# Mutating a minibinder against a bacterial cupin protein

The target is a bacterial (S)-ureidoglycine aminohydrolase cupin domain-containing protein: MATPTSSAHDTANIDLGAKAEKPNATIPGTADAAVTVWEDDRIDTGLWECTPGAFAATRVGYTEICTILSGTVTLEVEGAEPELFGPGDVMVTPSGWEGTWIVHEPLRKHYTIIKD

The starting design is a 94-residue minibinder: NEEENEKGFEELTPTEREAKLMFIKAFGRLVRWYLKKGLKKIKESVKKEPHKYRRLLELFKELKEEYEKIENEEVEEIVKVVEEGIKLLEEALQ

This is the structural model for those sequences.
């Protein structure tokens, strides 16, 4: 018996809808949009995009794995070296992570959230 | 890339201008972090991850080109900081 695939093709060009300002923006006007590819009680995976800007983020009850599809971003964690990511790079922000995302260019990523 | 049209700095509303300045200052802090880290430590990191530092250098150059067109004293000071960051990274990547 075949189980259907959940998929997204041509991820750079999928319309993610209108962006809305992030409530956690640390620079006014920072806005994002997302579409879900698959979500259940264990995982949530999809596409997300964000304007240049900055926002604070925490990971409470989940880990997030991201692959950057386009754009550039720096993650700042207090006491650590800031880290720049661009297309093709992978980052993991594990459960308990706190930091700031500084989005330098329009950013798009594939994200996978793994719930604790 | 350029769905985000290049409204000139003087064409921005006061709120948009303030947000743009906050973003530019945040970038300046990032550049200052690398300047504080210094050439010796950057060279050590480049040996491990040279592509990361090449990407960082490219970003510094792109944003310098954008920011040097802005006639604003705070931005002009940040451009000088970015120029020093570029020199640091170019030397580290030699």
């Amino acid at each position: 018996m075949a189980t259907p695939t959940s998929s997204a093709h041509d991820t750079a060009n999928i319309d993610l809808g209108a962006k809305a300002e992030k409530p956690n923006a640390t620079i006014p006007g920072t806005a994002d949009a997302a579409v879900t590819v698959w979500e259940d009680d264990r995982i949530d995976t999809g596409l997300w995009e964000c304007t240049p800007g900055a926002f604070a983020a925490t990971r409470v009850g989940y880990t997030e794995i991201c692959t950057i599809l386009s754009g550039t971003v720096t993650l700042e964690v207090e006491g650590a070296e800031p880290e720049l990511f661009g297309p093709g790079d992978v980052m993991v922000t594990p459960s308990g992570w706190e930091g700031t995302w500084i989005v330098h260019e329009p950013l798009r990523k594939h994200y996978t959230i793994i719930k604790d | 890339n350029e769905e985000e049209n290049e409204k000139g700095f003087e064409e921005l509303t006061p709120t948009e201008r303030e947000a743009k300045l906050m973003f530019i200052k945040a970038f300046g802090r990032l550049v200052r972090w690398y300047l504080k880290k210094g050439l010796k430590k950057i060279k050590e990191s480049v040996k491990k991850e040279p592509h990361k530092y090449r990407r960082l250098l490219e970003l510094f150059k792109e944003l310098k080109e954008e920011y040097e067109k802005i006639e604003n004293e705070e931005v002009e000071e940040i451009v000088k900081v970015v120029e020093e960051g570029i020199k640091l990274l170019e030397e580290a990547l030699q």

The target site spans strands and loops, mixing nonpolar I27, P28, P82 and L84 with H104 and acidic E81, D89 and E105. The binder meets it with helices 1 and 3. All structures and binding outcomes here are computed, and none has been tested by experiment.

Each candidate is made from the current lead, initially the starting design. Residues below belong to the binder unless labelled as target residues.

## Candidate 1

F23 rests against target I27, P52, G53, V103 and H104, and L59 against target L84 and H104. Is predicted binding worse after F23→Q and L59→Q?

Result: No, it is about the same, and the lead stays. Q23 keeps only target P52, and Q59 only target L84. Other residues may compensate: F27 and L63 reach target H104, and R29 pairs with target E76.

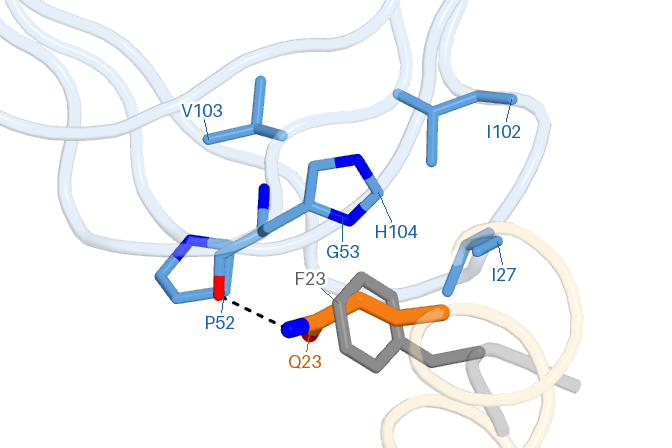
F23→Q near target I27, P52 and H104, with the old side chain gray, the new one orange and target residues blue. Each close-up shows one of several predicted models, with close polar atoms joined by dashes; the text follows the consensus of the predictions, so the two can differ.

## Candidate 2

Y53 hydrogen-bonds to target E81. Should Y53→Q go into affinity maturation?

Result: No, it is predicted to undermine binding. The binder cannot be placed reliably. Glutamine can also donate a hydrogen bond, but may lack tyrosine's reach and rigidity.

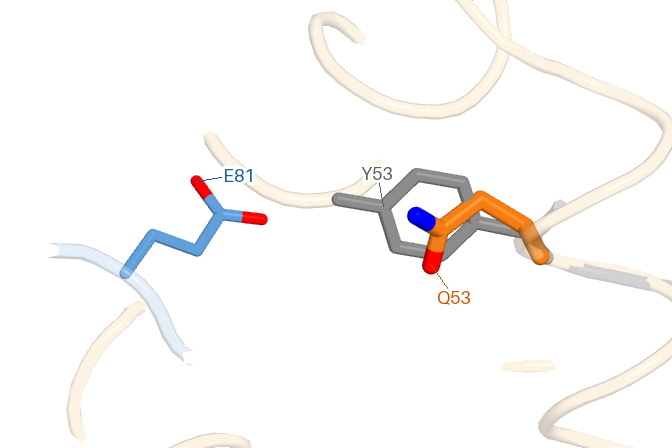
Y53→Q beside target E81, overlaid on the lead's pose.

## Candidate 3

L30 touches target P82, while Y53 bonds to target E81. What would you anticipate from L30→F with Y53→F?

Result: A large predicted decline, with no dependable pose. F53 lacks the bonding hydroxyl and F30 may be too bulky, but their effects cannot be separated.

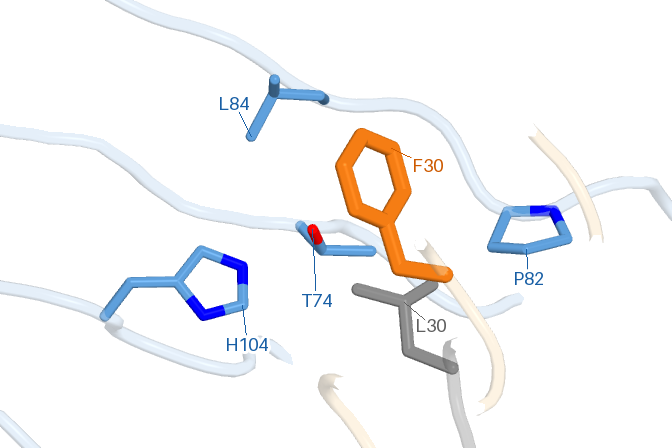
L30→F near target T74, P82, L84 and H104.

## Candidate 4

L59 lies against target L84 and H104. Would L59→I be expected to bind better or worse than the current lead?

Result: Worse, in the prediction. Branching nearer the backbone may fit poorly here, though the pose is too uncertain to tell.

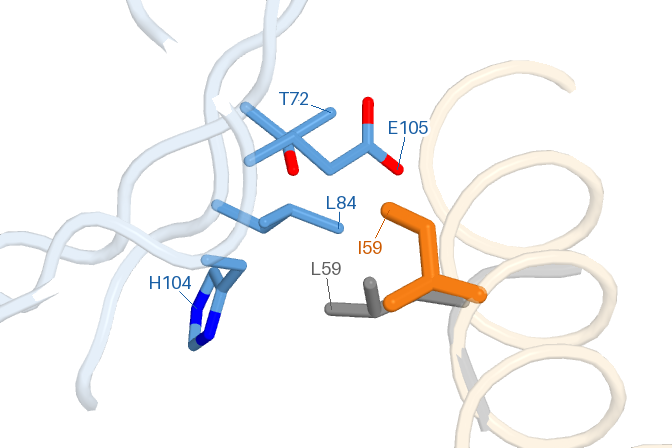
L59→I near target L84 and H104, overlaid on the lead's pose.

## Candidate 5

L30, in helix 1, contacts target P82. Would ordering L30→I give you a better predicted binder?

Result: Yes, a far better one, which becomes the current lead. I30 keeps target P82 and adds target strand residues T74 and I102, suggesting that its shape suits this patch. R29 gains a salt bridge to target E76, F23 reaches target I102, and W33 reaches target A80. K37 loses its salt bridge to target E81, and R55 its hydrogen bond to the target P87 backbone.

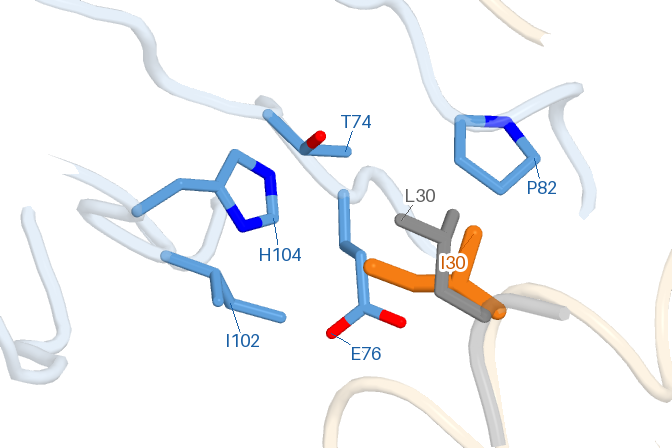
L30→I among target T74, P82 and I102.

## Candidate 6

I30 now nestles against target T74, P82 and I102. Is predicted binding worse after I30→S?

Result: Yes, far worse, and no trustworthy pose emerges. Small, polar serine probably cannot fill the space that isoleucine occupies.

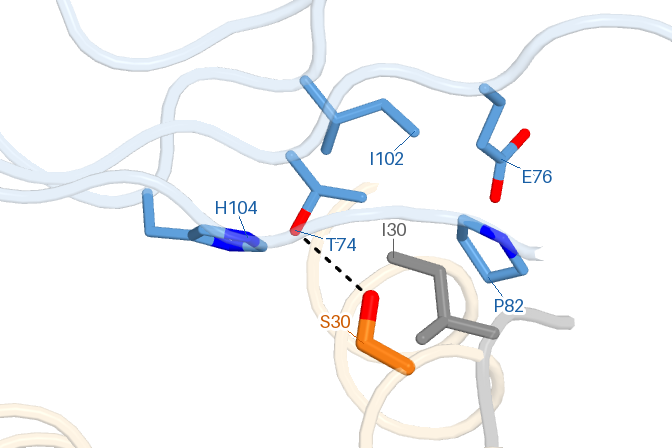
I30→S among target T74, P82 and I102.

## Candidate 7

In helix 3, L59 touches target L84 and H104, and E62 sits near the like charge of target E105. Should L59→H and E62→K go into affinity maturation?

Result: Yes, they are predicted to boost binding, and both join the current lead. H59 preserves the packing and hydrogen-bonds to target H104, while K62 replaces likely repulsion with a salt bridge to target E105. Either or both could explain the gain.

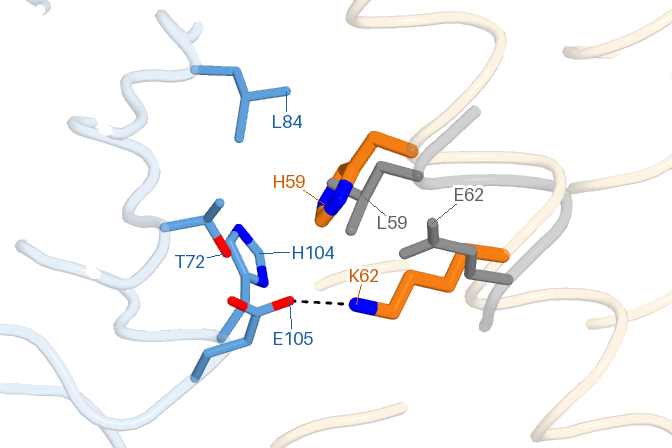
L59→H and E62→K beside target L84, H104 and E105.

## Candidate 8

R29 forms a salt bridge with target E76. In the current lead, Y34 leans on target E81 and P82, hydrogen-bonding to the former and to the latter's backbone. What would you anticipate from R29→K with Y34→R?

Result: A steep predicted decline, leaving the binder's placement uncertain. Lysine keeps the charge but shortens the reach, and arginine may be unable to reproduce tyrosine's packing and bonding.

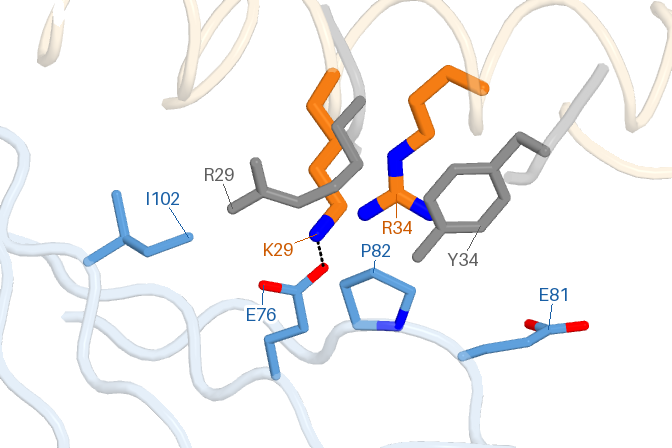
R29→K and Y34→R near target E76, E81 and P82.

## Candidate 9

M22 contacts target I27 and P28, and W33 covers the target loop at A80, E81 and P82. Would M22→Q with W33→Y be expected to bind better or worse than the current lead?

Result: Far worse, as modelled. Q22 loses target P28 and Y33 loses target A80. Reduced nonpolar coverage plausibly outweighs the restored salt bridge from K37 to target E81.

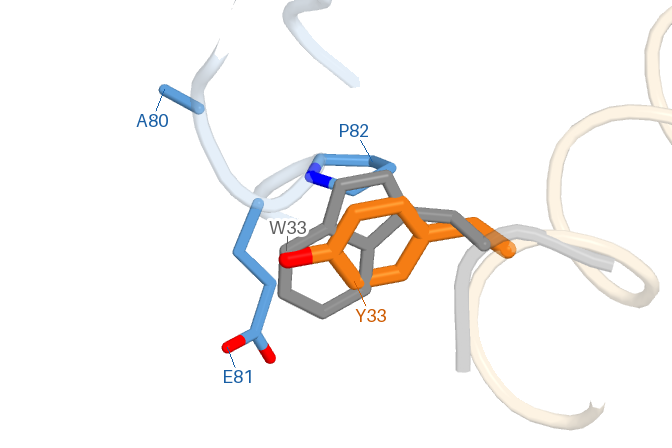
W33→Y against target A80, E81 and P82.

## Candidate 10

W33 spans target A80 through P82, and Y34 both touches and hydrogen-bonds to target E81 and P82. Would ordering W33→H with Y34→F give you a better predicted binder?

Result: No, a far worse one. H33 misses target A80, and F34, lacking a hydroxyl, retains only packing against target E81. K37 again pairs with target E81, apparently too little to offset these losses.

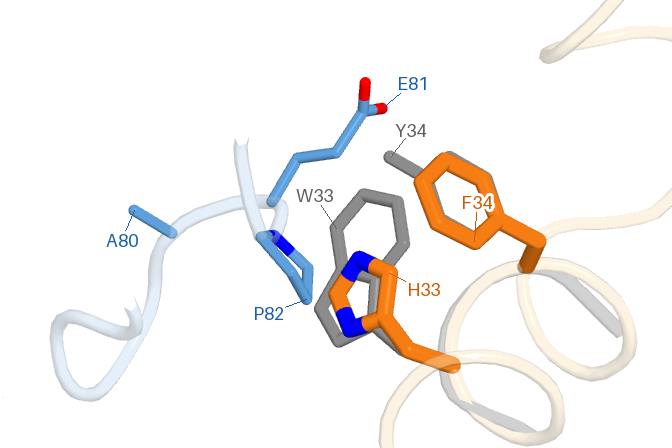
W33→H and Y34→F beside target A80, E81 and P82.

## Candidate 11

Y53 bonds to target E81, and R55 forms a salt bridge with target D89. Is predicted binding worse after Y53→A and R55→K?

Result: Yes, much worse. K55 keeps its salt bridge, but A53 makes no lasting contact, and K52 gives up its salt bridge with target E81 to rest against target E83. Losing tyrosine seems the likelier cause, though this pair does not isolate it.

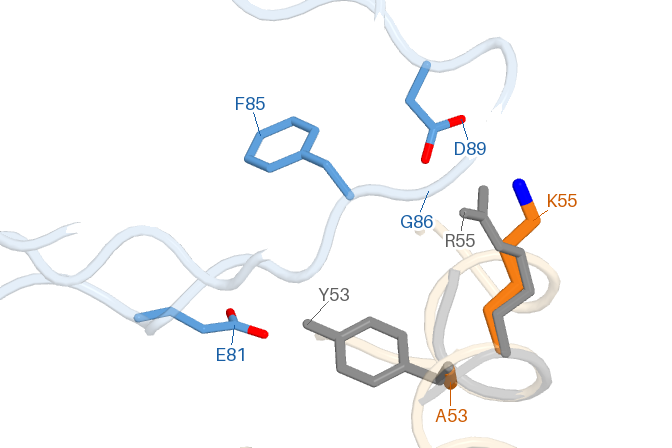
Y53→A and R55→K near target E81 and D89.

## Candidate 12

The current lead retains Y53 and its hydrogen bond to acidic target E81. Should Y53→R go into affinity maturation?

Result: No, it is expected to weaken binding. R53 forms a salt bridge with target E81, but K52 loses its own and shifts to target E83. The new charge pair seems merely to replace an existing one, at the cost of tyrosine's bond.

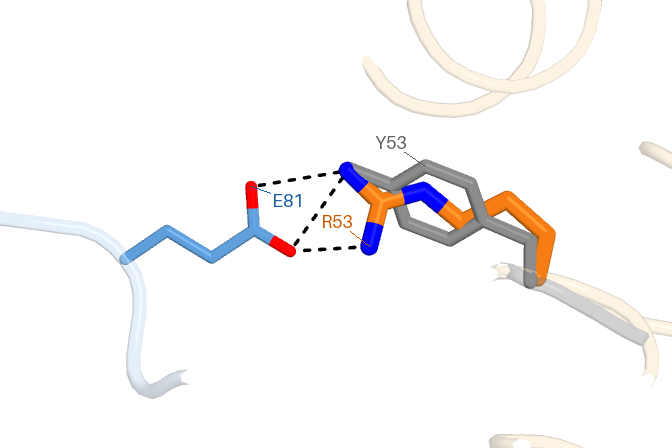
Y53→R beside target E81.

## Candidate 13

M22 touches target I27 and P28, while H59 contacts target L84 and hydrogen-bonds to target H104. What would you anticipate from M22→W with H59→M?

Result: A large drop in predicted binding. W22 trades target P28 for target T26 and A54, and M59 adds target T72 but forfeits the hydrogen bond. K37 and R55 gain contacts, yet I30 leaves target I102 and Y34 stops packing against target P82. The mutations may shift the binder away from a better fit.

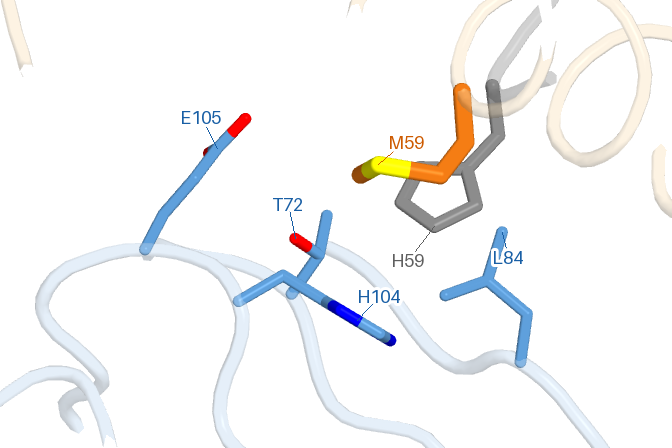
H59→M near target T72, L84 and H104.

## Candidate 14

M22 meets target I27 and P28, and W33 meets target A80, E81 and P82. Would M22→L with W33→F be expected to bind better or worse than the current lead?

Result: The prediction is worse. L22 loses target P28, while F33 keeps all of tryptophan's partners. Leucine's shorter reach or phenylalanine's smaller surface could be responsible.

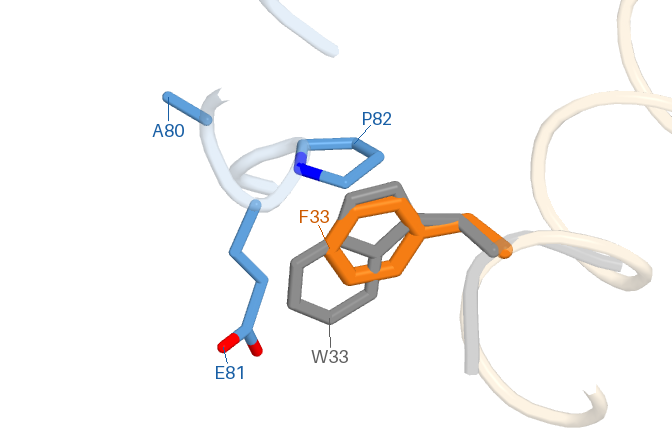
W33→F against target A80, E81 and P82.

## Candidate 15

W33 lies along target A80 through P82, and H59 engages target L84 and H104. Would ordering W33→Q with H59→N give you a better predicted binder?

Result: No, a much poorer one. Q33 keeps only target P82, and N59 just grazes target T72 and H104. Y34 and K52 lose their polar links to target E81, although K37 engages it and F27 reaches target H104. The smaller side chains probably loosen both patches.

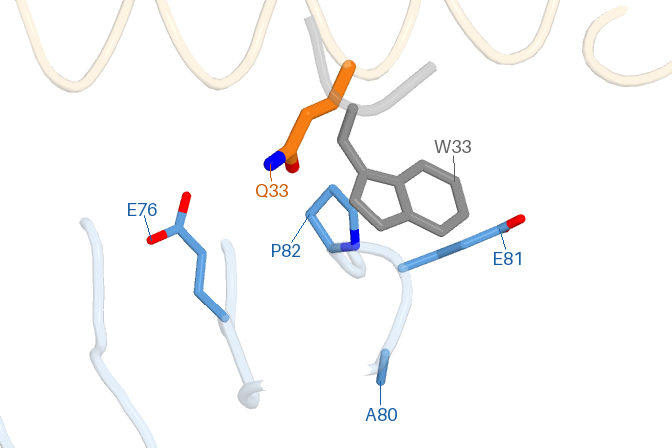
W33→Q near target A80, E81 and P82.

## Candidate 16

In helix 1, F23 contacts target I27, G53, I102, V103 and H104, while F27 has no consistent target partner. Is predicted binding worse after F23→L and F27→S?

Result: No, it is far better, and this becomes the current lead. L23 sits against target I27, P52 and G53, S27 brushes target H104, and A26 now meets target I102. Removing bulk may let the helix settle more snugly, but neither mutation can be credited alone.

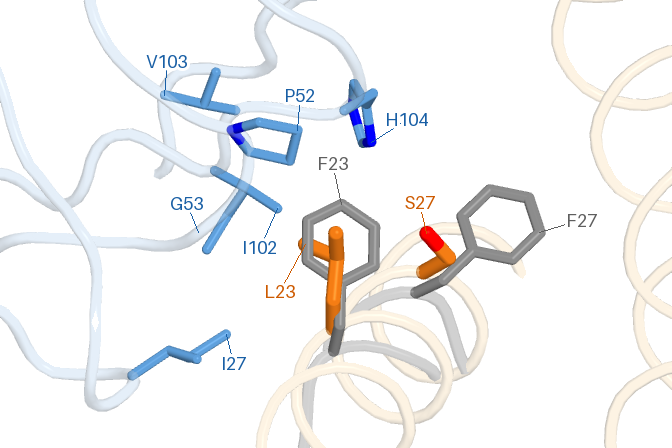
F23→L and F27→S near target I27, P52, G53, I102 and H104.

## The final design

Candidate 16 is the overall best. It carries F23→L, F27→S, L30→I, L59→H and E62→K, and is predicted to bind far better than the start, with a confidently modelled interface.

Its sequence is: NEEENEKGFEELTPTEREAKLMLIKASGRIVRWYLKKGLKKIKESVKKEPHKYRRLLEHFKKLKEEYEKIENEEVEEIVKVVEEGIKLLEEALQ

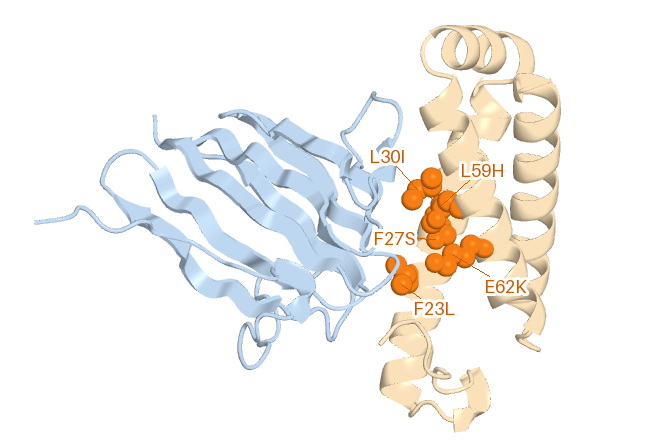
The final complex, with the target pale blue, the binder pale orange and side chains that differ from the start as orange spheres.

## What this target wants

The predictions favor closely fitted nonpolar side chains on helix 1. The clearest case is I30 against target T74, P82 and I102, where leucine and serine both fare far worse. Paired mutations support M22 on target I27 and P28, the broad W33 and hydroxyl-bearing Y34 on the target loop around E81, and the smaller L23 and S27 together.

Around that packing, the predictions favor positive charges facing acids: R29 for target E76, K52 for target E81, R55 for target D89 and K62 for target E105. Y53 supplies a neutral hydrogen-bond donor to target E81. L56 and H59 cover target L84, and H59 also touches target H104, though their hydrogen bond is absent from the final model.

The predictions argue against replacing Y53, putting isoleucine at 59, or making combinations that shrink W33 or alter M22 or Y34. They also caution against gaining a salt bridge to target E81 at the expense of existing contacts with that loop.